An arginine stands at the head of a helix, just past a loop that ends in proline, offering both a positive charge and a long hydrocarbon stem. It marks the site considered here, on the BRCT domain of DNA ligase from Desulfovibrio desulfuricans. The binder is a nanobody of 122 residues. All structures and binding outcomes here are computed, not measured.

Target sequence: LASGPLAGKNILFTGTLSMPRSEAEKLAETAGATPLGGVSKKLDYLVAGEKAGSKLEKAQALGVTVLTEEEFMTMLREAKAASE

Starting nanobody: EVQVVESGGGLVQPGGSLRLSCAASGFTRPFSDYNMGWYRQAPGNQHERVAIILSDGTTRYPDSVKGRFTISRDNAKNTGYLQMNSLKSEDTAVYYCATFVADESGESYEYWGQGTQVTVSS

This is the structural model for those sequences.
């Protein structure tokens, strides 16, 4: 059974976030996600910060679910609440 | 080489104030493109974000410091600041400055300073 919205998910961060990318990736990993190195159909979520560039365009063309940074943070809060 | 250096830490009494500085150098793109943040870590605690200023000037603070700390920046001097007022003993920590940005391809760059100690004690 799934243990939260990020468990087993592949995720990619692009653009300028409100936190260092390394902090965002660590948060995702703690929530069970796997950061990937590039955009592909295997990607479950792309989290787009400011000036997200060509990776955002590629993700949109492939139909990958795009999240804002705030939506990503909301998913983390919901996952943490469900596991408590 | 890119360098980020904090200064302005020290010993202060409860209720006092300090202003930390974060001097950046060696960037290949304008400093104004970078977001900046201040983080702190006390012994035995997890590291905590205490202030963020985005390239567009937007600031964000956790409740623990809201109303007491103010982040700002002077892009002409490549310097960020943290004004800390109404300091409490629980503000005692090493304070770190971080700068970060993504390029046109979406790759990120982040730079951290070595930290400056702030001690709030009577």

Numbering runs sequentially along each chain, with no antibody scheme, and that arginine is the target's R21. The nanobody meets the target mainly through its third binding loop, CDR3, with further contacts from CDR1, CDR2 and the framework. Each step is compared with the parent sequence, meaning the best design up to that point.

## Step 1: G106S

The binder's G106, in CDR3, hydrogen-bonds through its backbone to target R21. Introducing G106S compromises the predicted affinity, and the change is dropped. The variant has no reliable bound structure, so contacts cannot explain the loss. The loop may need glycine's small size or its unusual backbone freedom.

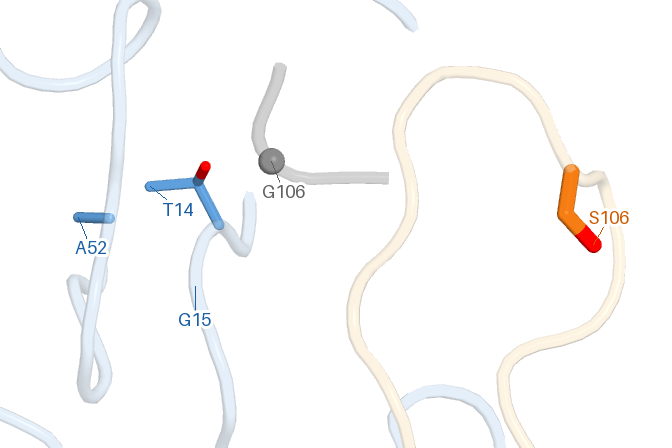
G106S laid onto the parent's pose, with the old residue in gray, the new side chain in orange and target T14, G15 and A52 in blue. Each close-up shows one of several predicted models, with close polar atoms joined by dashes; the discussion ignores those that don't recur across predictions.

## Step 2: A102L

A102, also in CDR3, rests against target G15 and T16, and its backbone hydrogen-bonds to T16. With A102L installed, the nanobody is expected to be an inferior binder, so alanine stays. No convincing placement on the target emerges, perhaps because leucine is too bulky to sit so near the target's loop.

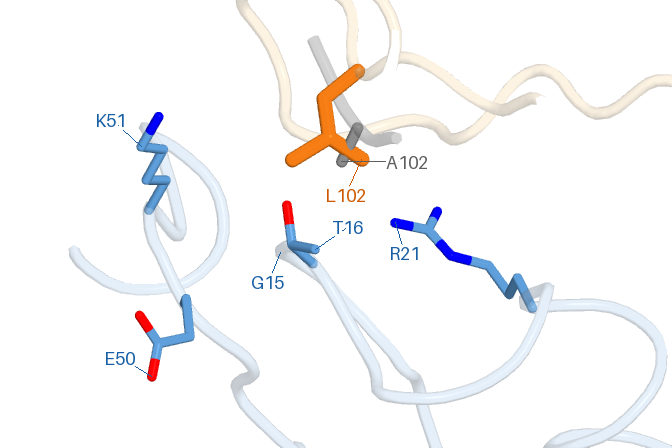
A102L beside target G15, T16, R21, E50 and K51.

## Step 3: A102H

Histidine now replaces the same alanine against target G15 and T16. The A102H change decreases the modelled affinity and is set aside. The bound arrangement is again uncertain. Since a polar ring and a greasy branch both lose, size looks like the shared problem.

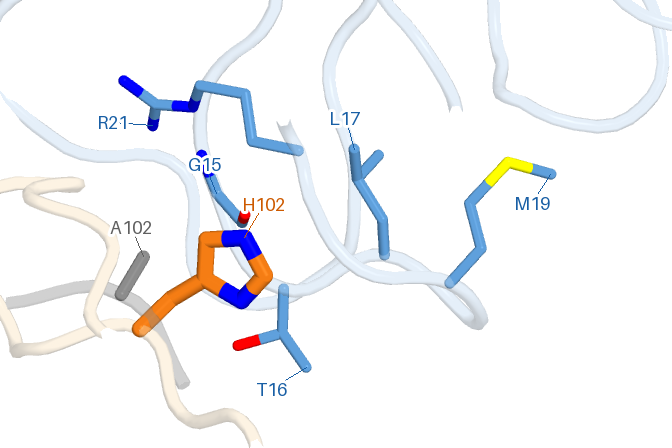
A102H with target G15, T16, L17, M19 and R21.

## Step 4: R60F

In CDR2, R60 hydrogen-bonds to target S18. R60F leaves the predicted stability of the complex about the same, and the parent sequence stands.

Phenylalanine only grazes S18. Binder Y39 and R49 lose their polar bonds to target E23, and G106 loses its bond to target R21. Meanwhile, binder S105 gains a backbone bond to target K55, and E107 a salt bridge to target R21. These shifts may roughly cancel.

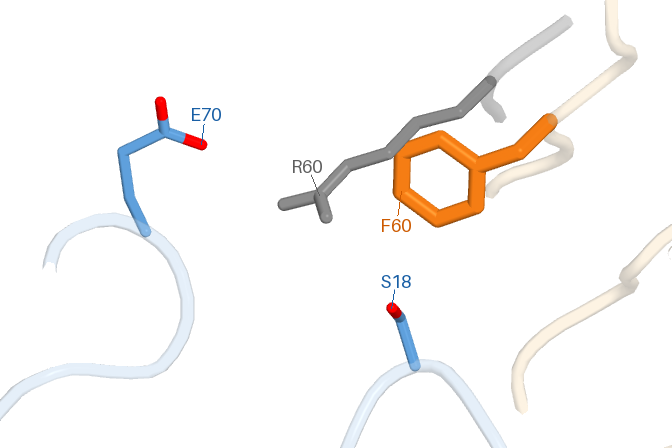
R60F near target S18 and E70.

## Step 5: S108L

S108, in CDR3, lies against target R21. With S108L, predicted binding moves upward, and this variant becomes the parent sequence.

Leucine keeps the R21 contact and also reaches target F13 and L17, plausibly covering a hydrophobic patch that serine is too short and polar to use. Nearby, binder S105 gains backbone-to-backbone bonds with target S54 and K55, and target R21 trades its bond with binder G106 for a salt bridge with E107.

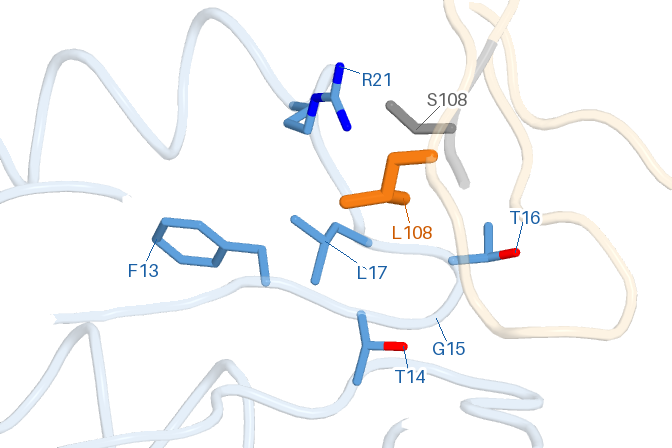
S108L among target F13, T14, G15, T16, L17 and R21.

## Step 6: E110D

The CDR3 residue E110 touches target P20 and hydrogen-bonds to the backbone of R21 and S22, as well as the S22 side chain. With E110D in place, the target is predicted to be engaged about as well as by the parent sequence, which is retained.

Aspartate preserves those bonds and adds contact with R21, while binder L108 slips off target F13. Either acid suits the start of a helix, where backbone NH groups need partners.

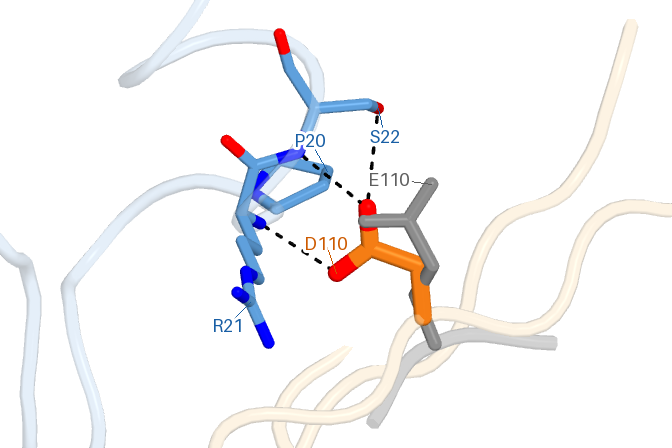
E110D at target P20, R21 and S22.

## Step 7: F100W + S105D

Both positions are in CDR3. F100 covers target S18, M19 and P20, while S105 pairs its backbone with those of target S54 and K55. Introduced together, F100W + S105D improve the computed affinity, and both are carried forward.

Tryptophan covers the same residues and adds hydrogen bonding to the backbone of target L17 and M19, using a ring NH that phenylalanine lacks. D105 keeps the backbone pairing and bonds further to S54. Target S18 gains contact with binder I52 but loses its bond to R60. Either change, or both, could account for the gain.

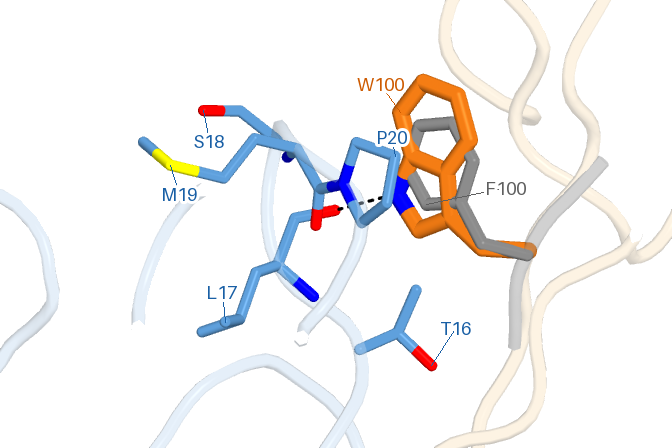
F100W along target T16, L17, S18, M19 and P20.

## Step 8: E107W

E107, in CDR3, forms salt bridges with target R21 and K55. With E107W installed, the nanobody is predicted to be a roughly equivalent binder, and glutamate stays. Tryptophan finds no lasting partner on the target, and binder A102 no longer rests on target T16. The salt bridges may be worth little overall, as is common where water competes for the charges.

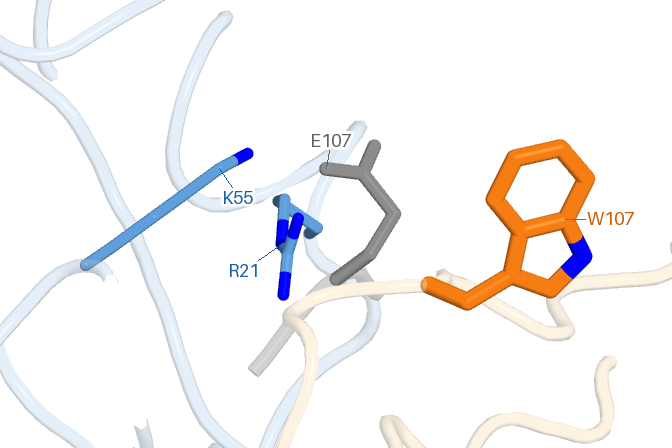
E107W with target R21 and K55.

## Step 9: A102L

Leucine is tried in the updated parent sequence, where A102 still sits on target G15 and T16 and bonds to T16 through its backbone. Here the A102L change sharply decreases the predicted affinity and is discarded. No dependable complex is modelled. The changes accepted since step 2 do not appear to have made room at this position.

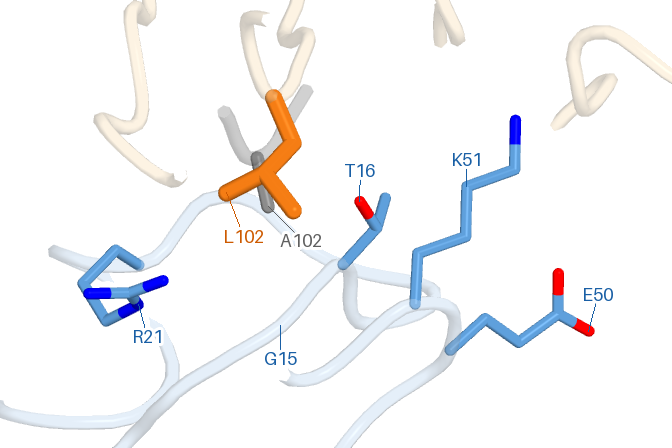
A102L near target G15, T16, R21, E50 and K51.

## Step 10: E110D

Binder E110 still touches target P20 and hydrogen-bonds to R21 and S22. This time E110D stabilizes the modelled complex, and it joins the parent sequence.

As in step 6, aspartate holds the hydrogen bonds and adds contact with R21, but now nothing is lost elsewhere. The shorter acid may fit the helix end more snugly once W100 and D105 are present, though the contacts do not fully explain the difference. A neutral change can be worth retesting after its surroundings change.

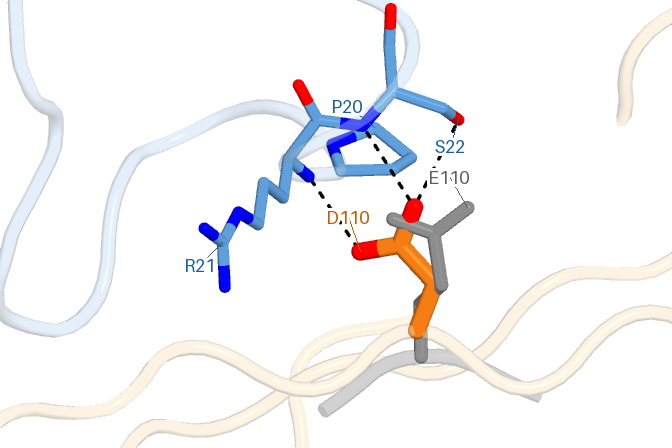
E110D against target P20, R21 and S22.

## Step 11: D103E + D110E

Both CDR3 aspartates grow by a carbon. D103 only brushes target K51, whereas D110 holds target P20, R21 and S22. For D103E + D110E, the direction of predicted binding is downward, and neither is kept.

E103 remains at the fringe of K51, and E110 keeps its hydrogen bonds but no longer leans on R21. Binder A102 loses its packing against target T16, and binder D105 and G106 lose backbone bonds to target S54 and T14, respectively. Step 10 points to D110E as a likely cause, although D103E may contribute.

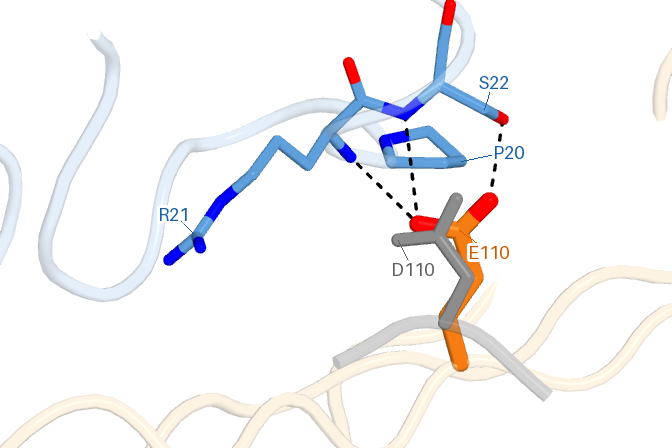
D110E beside target P20, R21 and S22.

## Step 12: G106Y

In the current parent sequence, the backbone of G106 hydrogen-bonds to target T14 and to the backbone of G15. With G106Y in place, the target is expected to be engaged far less well, so glycine remains. The variant cannot be placed with any certainty. Together with the serine result, this suggests that the loop's close approach leaves little space for a side chain.

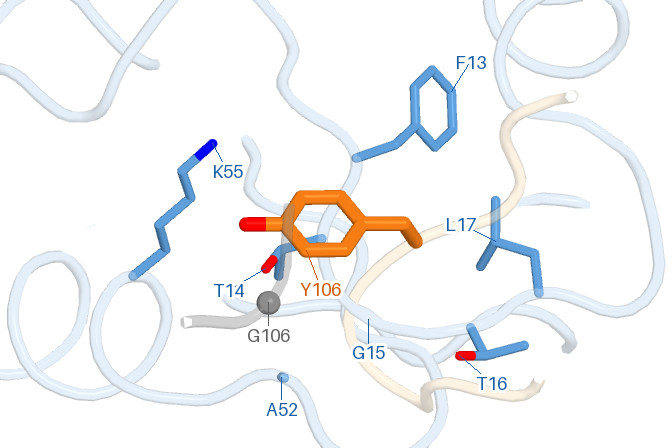
G106Y laid onto the parent's pose, with target F13 through L17, A52 and K55.

## Step 13: A102Y

Tyrosine takes the place of binder A102, whose contacts are still target G15 and T16. Introducing A102Y severely compromises the computed affinity, and the parent sequence is unchanged. There is no trustworthy binding geometry to inspect. Leucine, histidine and tyrosine differ in chemistry but are all larger than alanine, so crowding is the simplest reading.

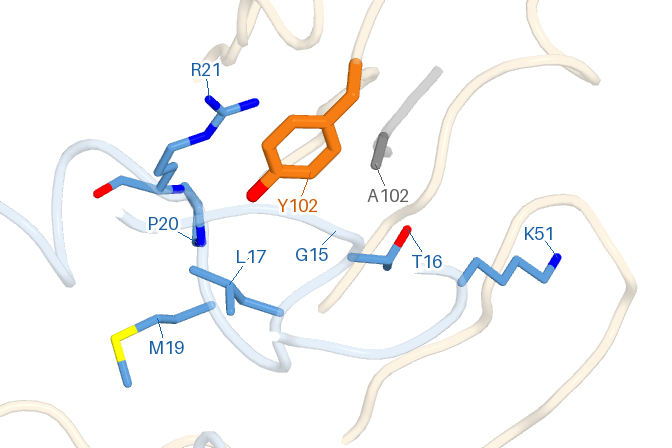
A102Y amid target G15, T16, L17, M19, P20, R21 and K51.

## Step 14: D110F

Binder D110 nestles against target P20 and R21 while hydrogen-bonding to R21 and S22. With D110F installed, the nanobody is predicted to be a far inferior binder, and aspartate stays. The bound structure is unresolved. Phenylalanine cannot replace the acid's hydrogen bonds, and its ring would probably crowd the helix end.

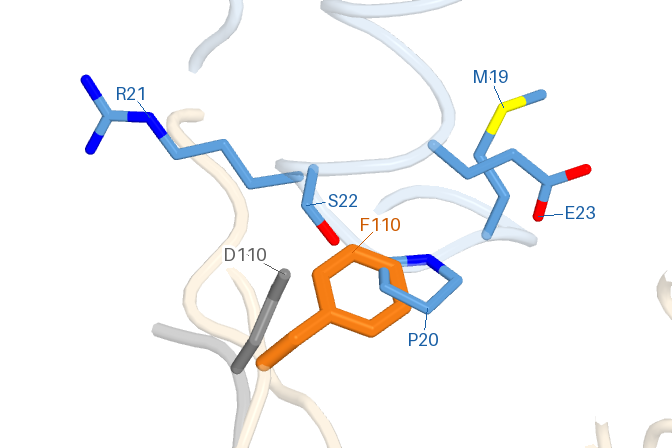
D110F laid onto the parent's pose, with target M19 through E23.

## Step 15: L108S

This change restores the starting serine where binder L108 contacts target L17 and R21. L108S greatly decreases the modelled affinity, so leucine is kept. Serine touches only R21, and binder D105 loses its backbone pairing with target S54. The reversal agrees with step 5 and supports the idea that hydrophobic reach toward L17 matters.

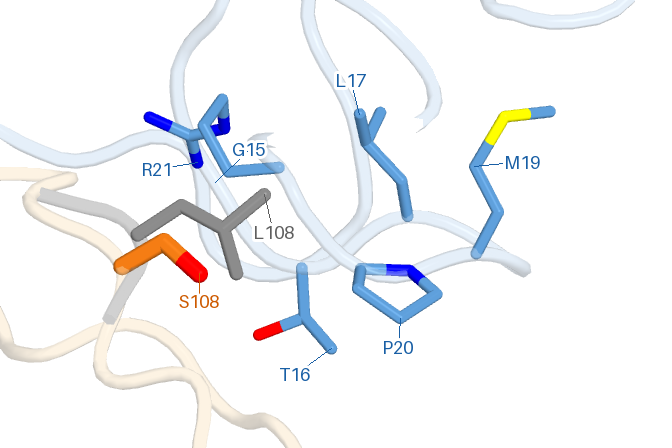
L108S with target G15, T16, L17, M19, P20 and R21.

## Step 16: D56S

D56 lies in CDR2 and has no persistent contact with the target. D56S leaves the predicted stability of the complex essentially unchanged and is not adopted. Serine is equally detached, which probably explains the indifference, although binder I52 does lose touch with target S18.

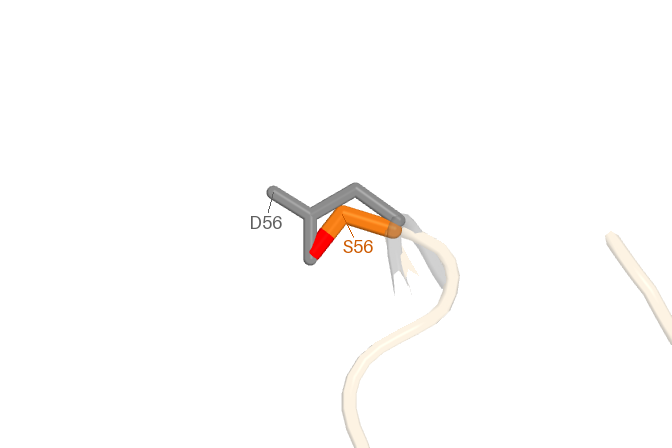
D56S, with no target residue near enough to be drawn.

## Step 17: N35L

N35, in CDR1, hydrogen-bonds to the backbone of target L17. With N35L, predicted binding falls steeply, and asparagine is retained. No well-defined complex results. Leucine is similar in size but has no amide, so it would likely leave a target backbone group covered and without a partner.

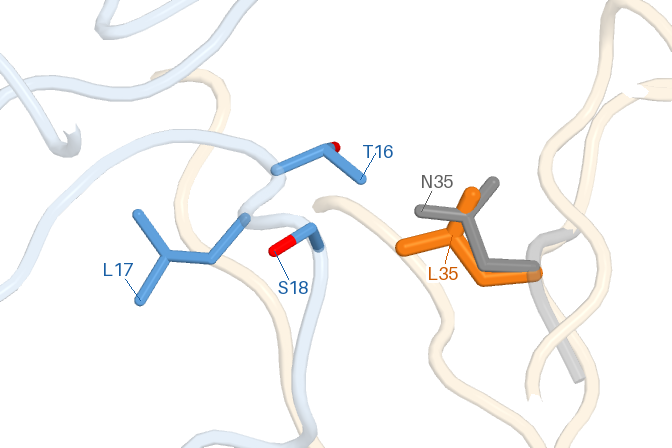
N35L laid onto the parent's pose, with target T16, L17 and S18.

## What this target wants

The best design is the one from step 10, carrying F100W + S105D + S108L + E110D. It is predicted to bind far better than the start, with moderate confidence in the modelled interface.

Final sequence: EVQVVESGGGLVQPGGSLRLSCAASGFTRPFSDYNMGWYRQAPGNQHERVAIILSDGTTRYPDSVKGRFTISRDNAKNTGYLQMNSLKSEDTAVYYCATWVADEDGELYDYWGQGTQVTVSS

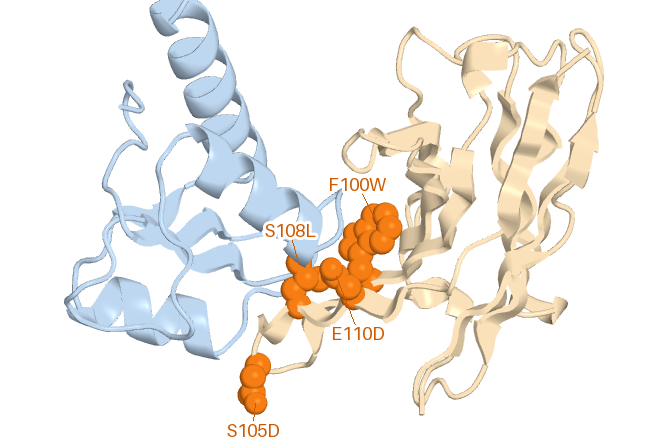
The whole final complex, with the target in pale blue, the binder in pale orange and the side chains that differ from the start as orange spheres.

The predictions favor a binder that satisfies the target's exposed backbone. That means an acid at binder position 110 to cap the helix at target R21 and S22, preferably aspartate in the final setting, and asparagine at 35 to meet target L17. They also favor a hydrophobic side chain, here leucine, at 108 against target L17 and R21. Tryptophan at 100, lying over target S18 to P20, and aspartate at 105, beside target S54, are supported only as a pair.

Where CDR3 runs close to target T14 through T16, the predictions favor staying small, with alanine at 102 and glycine at 106. Binder positions 56, 60 and 107 each tolerate the one replacement tried, even at the cost of salt bridges. The changes to avoid, on these predictions, are added bulk at 102 or 106, nonpolar side chains at 35 or 110, and a small polar residue at 108.